The surface this binder covers on its target, a BFN domain-containing protein, includes one face of a helix, the loop that follows it and a neighbouring patch of strands. Much of it is nonpolar, with backbone groups available for hydrogen bonds. All structures and outcomes here are computed, and none has been confirmed by experiment.

Target sequence: MSRTKKESIEMTISGLSVDPMNQMPFLILKDESGNVAIPIWIGMLEAGAIATQLENITLARPMTHDLLKNILDQVGVVVEGVEICDLKDNTFFALIHLRMGEKILEVDARPSDAIALALRAGAPIYVAREVVTQSRQVDLSSSEKGGQATEKEKLAEMLEQMNGEDFGKYKQ

The starting design, a helical minibinder of 64 residues: QSRLEFAKMLAIFYADQAAETGDEGSKERMLKLFKRFMIAFYKPNGLDEEMDELYEIVKKKIFQ

Modelled complex:
């Protein structure tokens, strides 16, 4: 194959919180080393699907992402992984990698839905190296810029503050 | 405003779903999860009384 898309980095969810300024949920992905962190703003419904799964909360009824997983199981489709594959105009794009027998399928999805499904399937979460680079460049460019850079500076501060907060995950 | 009302409706919905689980541990984890999000969402906006009121509603629904 002549595809030269380099590598993706496997990441895990390190936190999920709500931005008090805009009241939007966001999640943090971190790589194995903890040196790379990517914030992803998501919808409130999807935050619930992610949070309940992260906290091992069993609900009485299957929710939408549970139903999606159950349907895939019933038809013999395996979720092999998800990938945050692109960042355009501050919007992250994701692919769900499926196996159906010998066929490999890639399905476009919002990162929040892809992650909610990956958590239920026990599948790895990847982020394309190019997306990691674009995210880090945005953070670095916030130090000297005025105006538009204010939003990027707020994001960097929130990322640093979240390391000090207890999300009820992985603290004693 | 409308986001606040949606968040409240969603909290009550999840509380109802947790109330019917057979797993008591999930009920406690759900209440802890709500408290953390309520603090993050309501406290910076000066809505402490609304937060406390919603917490009691959610707790009552989870542990009916």

The binder's first helix lies against target M44, L45, G48, T52, L59 and M63. Its second helix runs from the target loop at I57 and T58 to the strands at V18 and Q23. Each candidate makes a few swaps in the running best, initially the starting design, and is compared with it. Swaps always name binder residues.

Up, down or flat: where does binding go with R3Q and N45Q?

Prediction: Up. In the first helix, R3 rests on target Q23 and M44 and hydrogen-bonds to the N22 backbone; glutamine instead bonds to the Q23 backbone. In the second helix, N45 only grazes target Q23, while the longer Q45 settles against it. Extra reach may help, though either swap could be responsible. Both are carried forward.

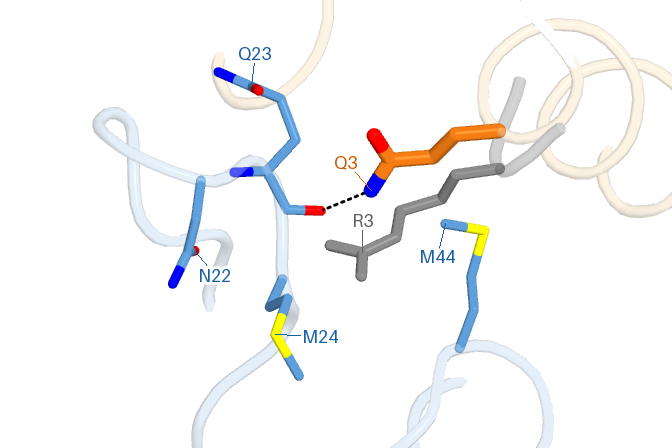
R3Q near target N22, Q23, M24 and M44, with the old side chain gray, the new one orange and target residues blue. In every panel, a dashed line is a polar contact in that particular model; only those that persist from model to model count as bonds in the text.

Would the binder bind better or worse after S26D, F37M and I39V?

Prediction: Far worse, apparently. Before these second-helix swaps, S26 sits against target I57 and T58 and bonds to the T58 backbone, F37 covers target L16 and V18, and I39 meets target F167. The candidate cannot be placed reliably on the target, so its new contacts are unknown and no single swap can be blamed. None is kept.

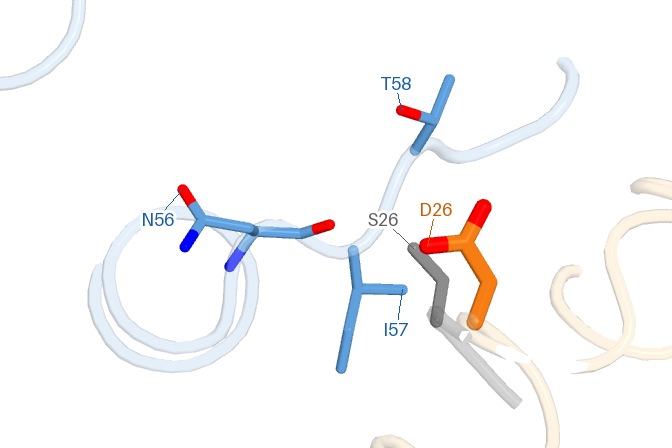
S26D beside target N56, I57 and T58.

Do F6E and I12L impair binding to the target?

Prediction: No, they improve it. In the first helix, F6 touches target M44 and L45, whereas glutamate keeps only M44. Position 12 has no lasting target contact with either side chain. Elsewhere, binder Q3 gains a hydrogen bond to the target N22 backbone. Position 6 may be exposed enough to suit a charge, but the contacts do not clearly explain the gain. This becomes the running best.

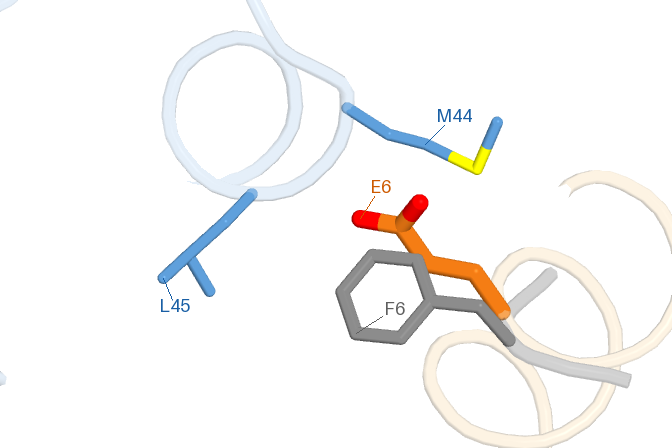
F6E beside target M44 and L45.

After Y14L, Q17E and F41V, does the binder attach better than before?

Prediction: No, it attaches less well. The ring of Y14, in the first helix, spans target G48, T52, L59 and M63; leucine reaches only M63. Nearby, E17 keeps glutamine's contact with target L59. In the second helix, F41 covers target V18, Q23 and M44, but valine retains only V18. Shrinking two aromatic side chains plausibly leaves too much surface uncovered, and the candidate is dropped.

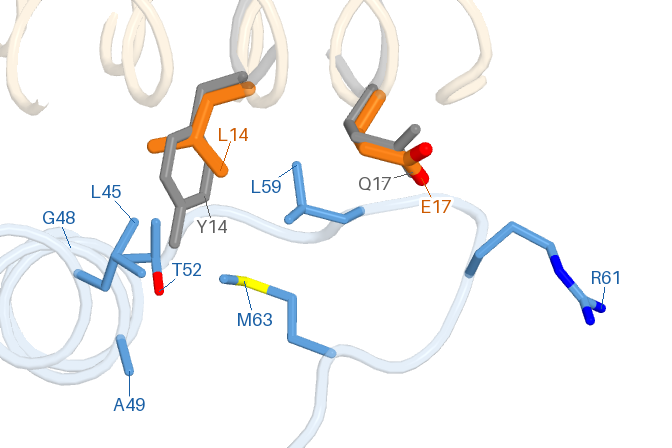
Y14L and Q17E with target L45, G48, A49, T52, L59, R61 and M63.

Which describes the candidate with F41Y, Q45L and E56D: a stronger binder than the running best, or a weaker one?

Prediction: Neither; it binds about equally. Tyrosine preserves the contacts of F41 and adds a hydrogen bond to the target Q23 backbone. However, binder L45 lets go of target Q23, and binder Q3 loses its bond to target N22. Position 56, in the third helix, stays out of the interface. Gains and losses may cancel, and the running best stands.

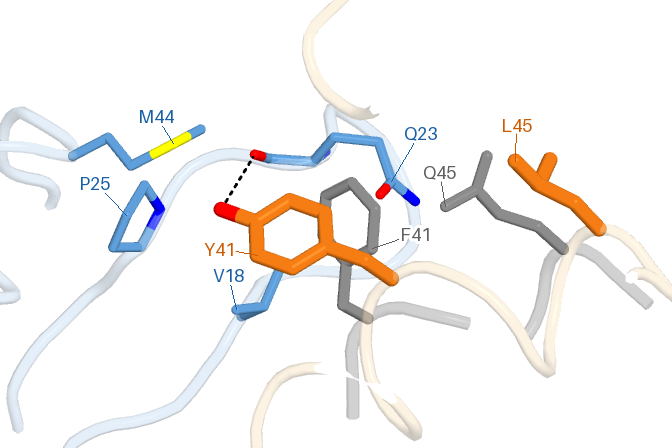
F41Y and Q45L with target V18, Q23, P25 and M44.

What is the expected outcome of Q3R, T21S and F41V relative to the running best?

Prediction: Likely impaired. R3 keeps the bond to target N22 and adds contact with Q23. In the binder's loop, S21 preserves threonine's bond to the target T58 backbone but, lacking its methyl group, loses L59. V41 again gives up target Q23 and M44. Lost packing could account for the decline, and the swaps are discarded.

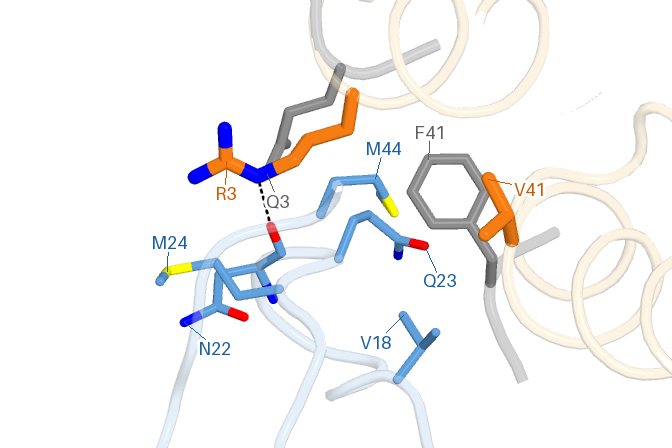
Q3R and F41V with target V18, N22, Q23, M24 and M44.

Is binding up, down or flat after F13Y, P44A and D52N?

Prediction: Down. Either ring at position 13 in the first helix rests on target M63. Alanine at binder position 44, in the second helix, loosens proline's contact with target P20, and N52 in the third helix just brushes target Y170. The smaller alanine or the added hydroxyl may be costly, but the contacts do not settle which. The running best stays.

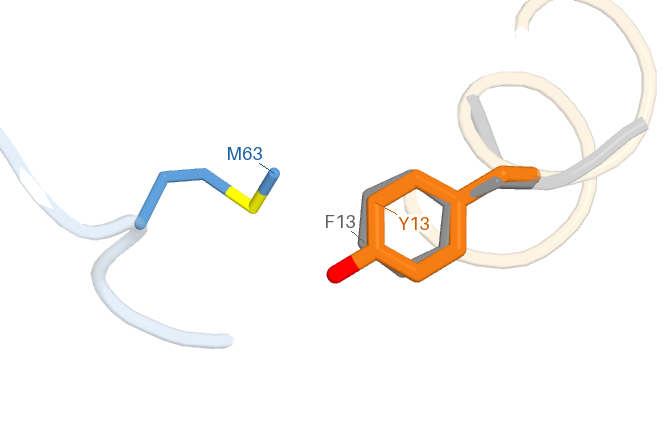
F13Y beside target M63.

After Q3R and S26D, would the binder bind better or worse?

Prediction: Much worse, it seems. R3 retains the bond to target N22 and adds Q23 and M24, while D26 keeps serine's contacts with target I57 and T58, hydrogen bond included. The contacts therefore do not explain the drop. One possibility is that aspartate pays heavily for shedding water so close to the target loop, though arginine may contribute. Neither swap is kept.

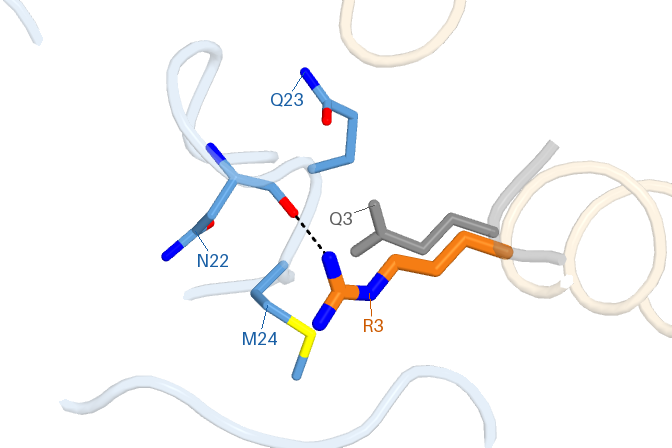
Q3R beside target N22, Q23 and M24.

Does the pair I39V and F41V impair binding?

Prediction: Yes, binding is impaired. Both swaps shorten second-helix side chains. V39 loses a faint contact with target F167, and V41 holds target V18 without reaching Q23 or M44. Binder Q3 also trades its bond to target N22 for contact with Q23. Thinner coverage of the strand patch is a plausible cause, and the pair is set aside.

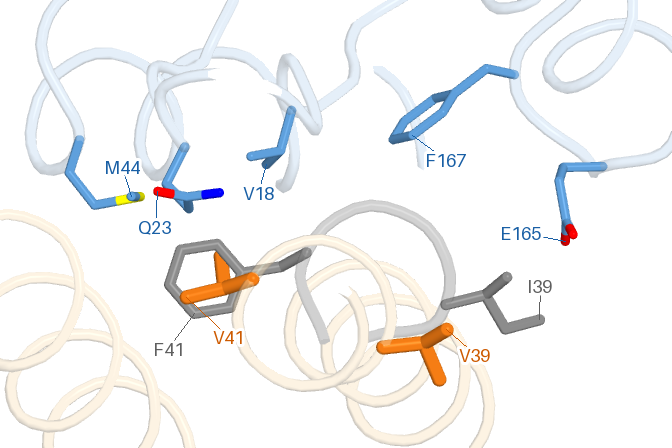
F41V and I39V with target V18, Q23, M44, E165 and F167.

Does the binder attach better with S26R and A40L?

Prediction: No, it attaches far less well. In the running best, these small second-helix residues fit closely, S26 against target I57 and T58 and A40 against target V18. Larger side chains might crowd either site, but no trustworthy bound arrangement emerges to show this. Serine and alanine remain.

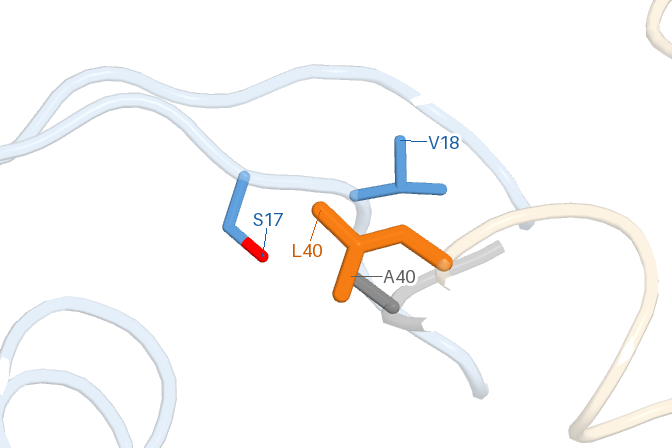
A40L beside target S17 and V18.

Do A7L, L10M and F41V give a stronger binder than the running best, or a weaker one?

Prediction: A stronger binder. In the first helix, L7 brings a larger nonpolar side chain to target M44, and the flexible M10 adds target G48 to leucine's M44 and L45. V41 loses target M44 but this time holds both V18 and Q23.

Since F41V also appears in candidates predicted to be weaker, its effect may depend on its neighbours: fuller packing from positions 7 and 10 could replace what the ring supplies around target M44. No swap is tested alone, and all three enter the running best.

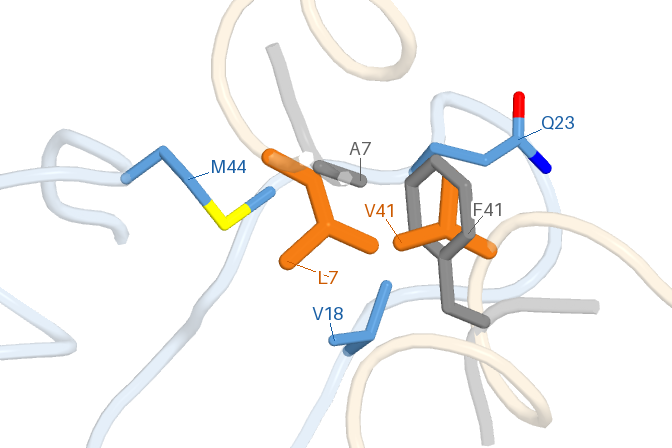
F41V and A7L with target V18, Q23 and M44.

What binding outcome is expected from R29K and K60R?

Prediction: Likely comparable to the running best. In the second helix, R29 lies against target I57 and bonds to the backbones of E55 and N56. Lysine, also long and positive, keeps everything except the N56 bond, suggesting that this bond is dispensable. Position 60 in the third helix has no stable target contact either way. The swaps are not adopted.

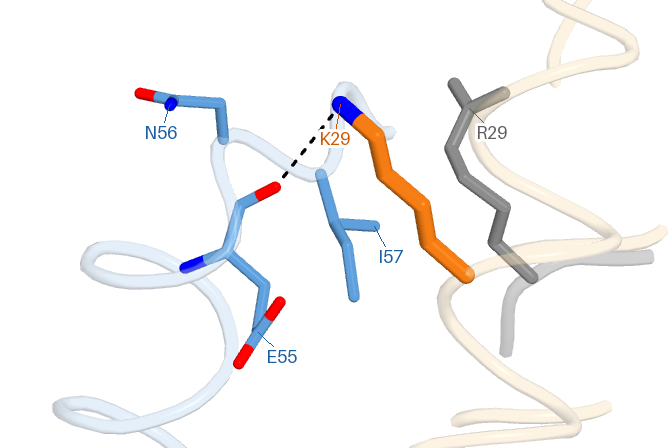
R29K beside target E55, N56 and I57.

Up, down or flat: how does binding respond to Q17F, E20N and R29Q?

Prediction: Down, by a large margin. Beforehand, Q17 lies on target L59 and M63, E20 at the end of the first helix skims target A60, and R29 bonds to target E55 and N56. A bulky ring at 17 or a shorter, neutral residue at 29 could upset the fit around the loop. The candidate's placement is too uncertain to tell, and it is dropped.

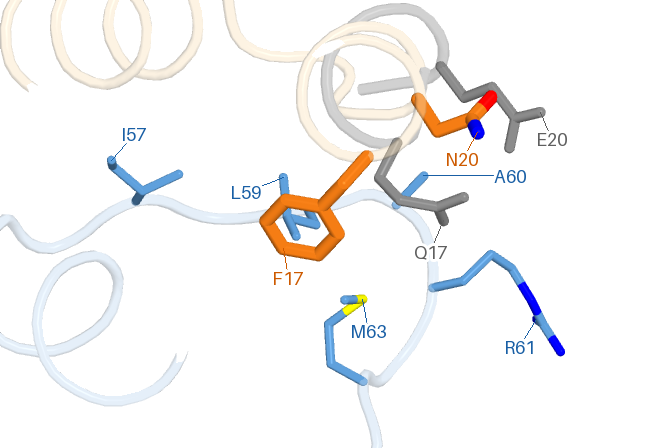
Q17F and E20N laid onto the earlier design's pose, with target I57, L59, A60, R61 and M63.

Would the binder fare better or worse with Y14L, Q17E and E20Y?

Prediction: Worse, apparently. L14 keeps target M63 but loses tyrosine's contacts with G48, T52 and L59, along with its hydrogen bond to the A49 backbone. E17 holds target L59 without M63, and Y20, like glutamate, hardly reaches target A60. This repeated decline with Y14L and Q17E casts suspicion on the pair without separating them. The running best is unchanged.

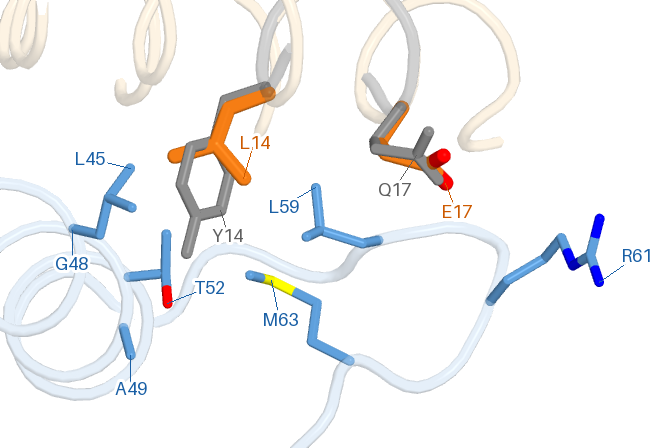
Y14L and Q17E among target L45, G48, A49, T52, L59, R61 and M63.

Is binding impaired by F13I and F37L?

Prediction: No; it is left about intact. I13 has only a light touch on target M63, where phenylalanine sits firmly. F37 covers target V18, M44, A47 and A51, while leucine merely grazes V18. Two gains may compensate: binder M9 meets target L45, and binder Q17 bonds to the target R61 backbone. With no clear improvement, both phenylalanines stay.

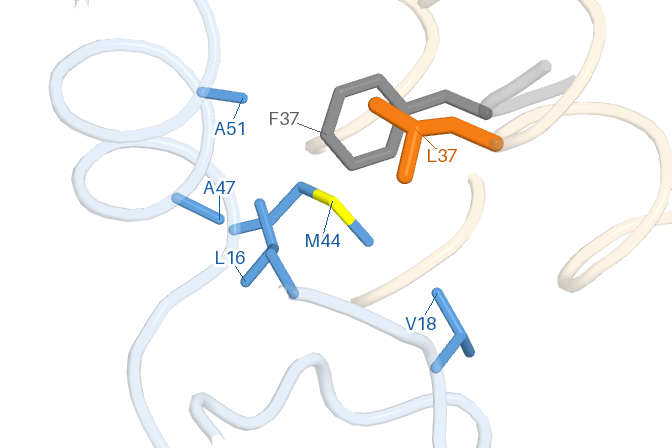
F37L with target L16, V18, M44, A47 and A51.

With Q17E and S26D, does the binder attach better than before?

Prediction: No, it attaches less well. E17 loses target M63, and D26 stays against target I57 and T58 but forfeits the backbone bond. Two more bonds disappear, from binder T21 to target T58 and from binder R29 to target N56. The added negative charges may disturb the hydrogen bonding along this loop. Neither is carried forward.

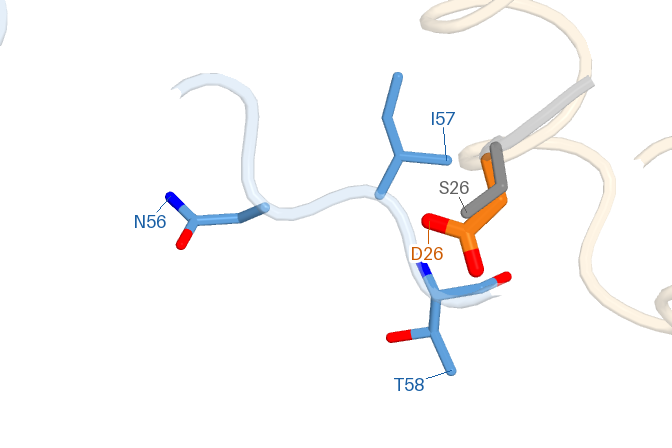
S26D with target N56, I57 and T58.

Is the candidate with Q17R and A18G a stronger binder or a weaker one?

Prediction: A weaker one. Glutamine's close fit on target L59 and M63 gives way to glancing arginine contacts with L59, A60 and M63. Position 18 only brushes target L59 before and after, although glycine could make the first helix less stable. Either swap might be responsible, and both are discarded.

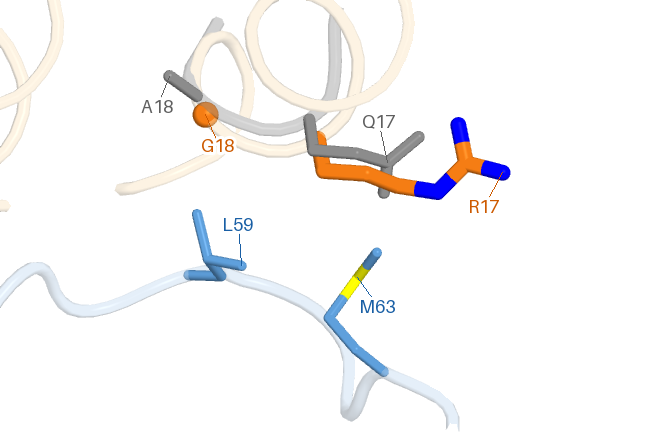
Q17R and A18G beside target L59 and M63.

The overall best design carries R3Q, F6E, A7L, L10M, I12L, F41V and N45Q. It is predicted to bind far better than the starting design, with a confidently modelled interface.

Final sequence: QSQLEELKMMALFYADQAAETGDEGSKERMLKLFKRFMIAVYKPQGLDEEMDELYEIVKKKIFQ

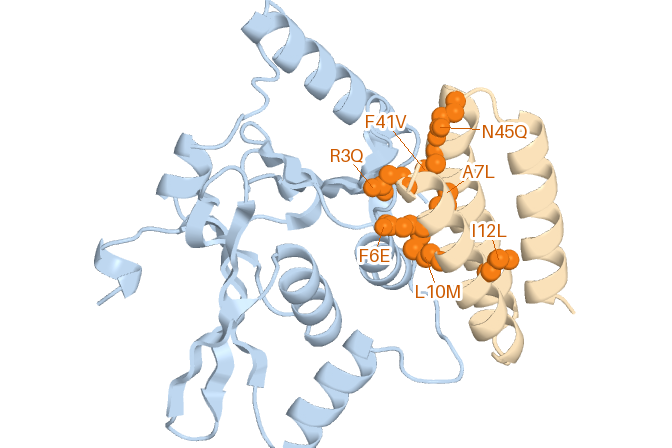
The whole final complex, with the target pale blue, the binder pale orange and side chains that differ from the start as orange spheres.

Over the target helix, the predictions favor broad nonpolar coverage: binder L7 and M10 around target M44, and an aromatic Y14 bridging to the loop. Binder M30 and L33 extend that coverage, though neither is varied, and position 6 accepts glutamate. At the strands, the predictions favor glutamines at binder positions 3 and 45 against target Q23, with a small A40 on target V18. Valine at 41 is favored only alongside L7 and M10, while positions 13 and 37 tolerate smaller nonpolar residues.

Along the target loop, the predictions favor a neutral Q17, compact hydroxyl-bearing T21 and S26 that bond to the target T58 backbone, and a long positive side chain at binder position 29. With the caution that all swaps come in groups, they argue against charge at 26, charge or extra bulk at 17, leucine at 14, and trimming position 41 without added packing nearby.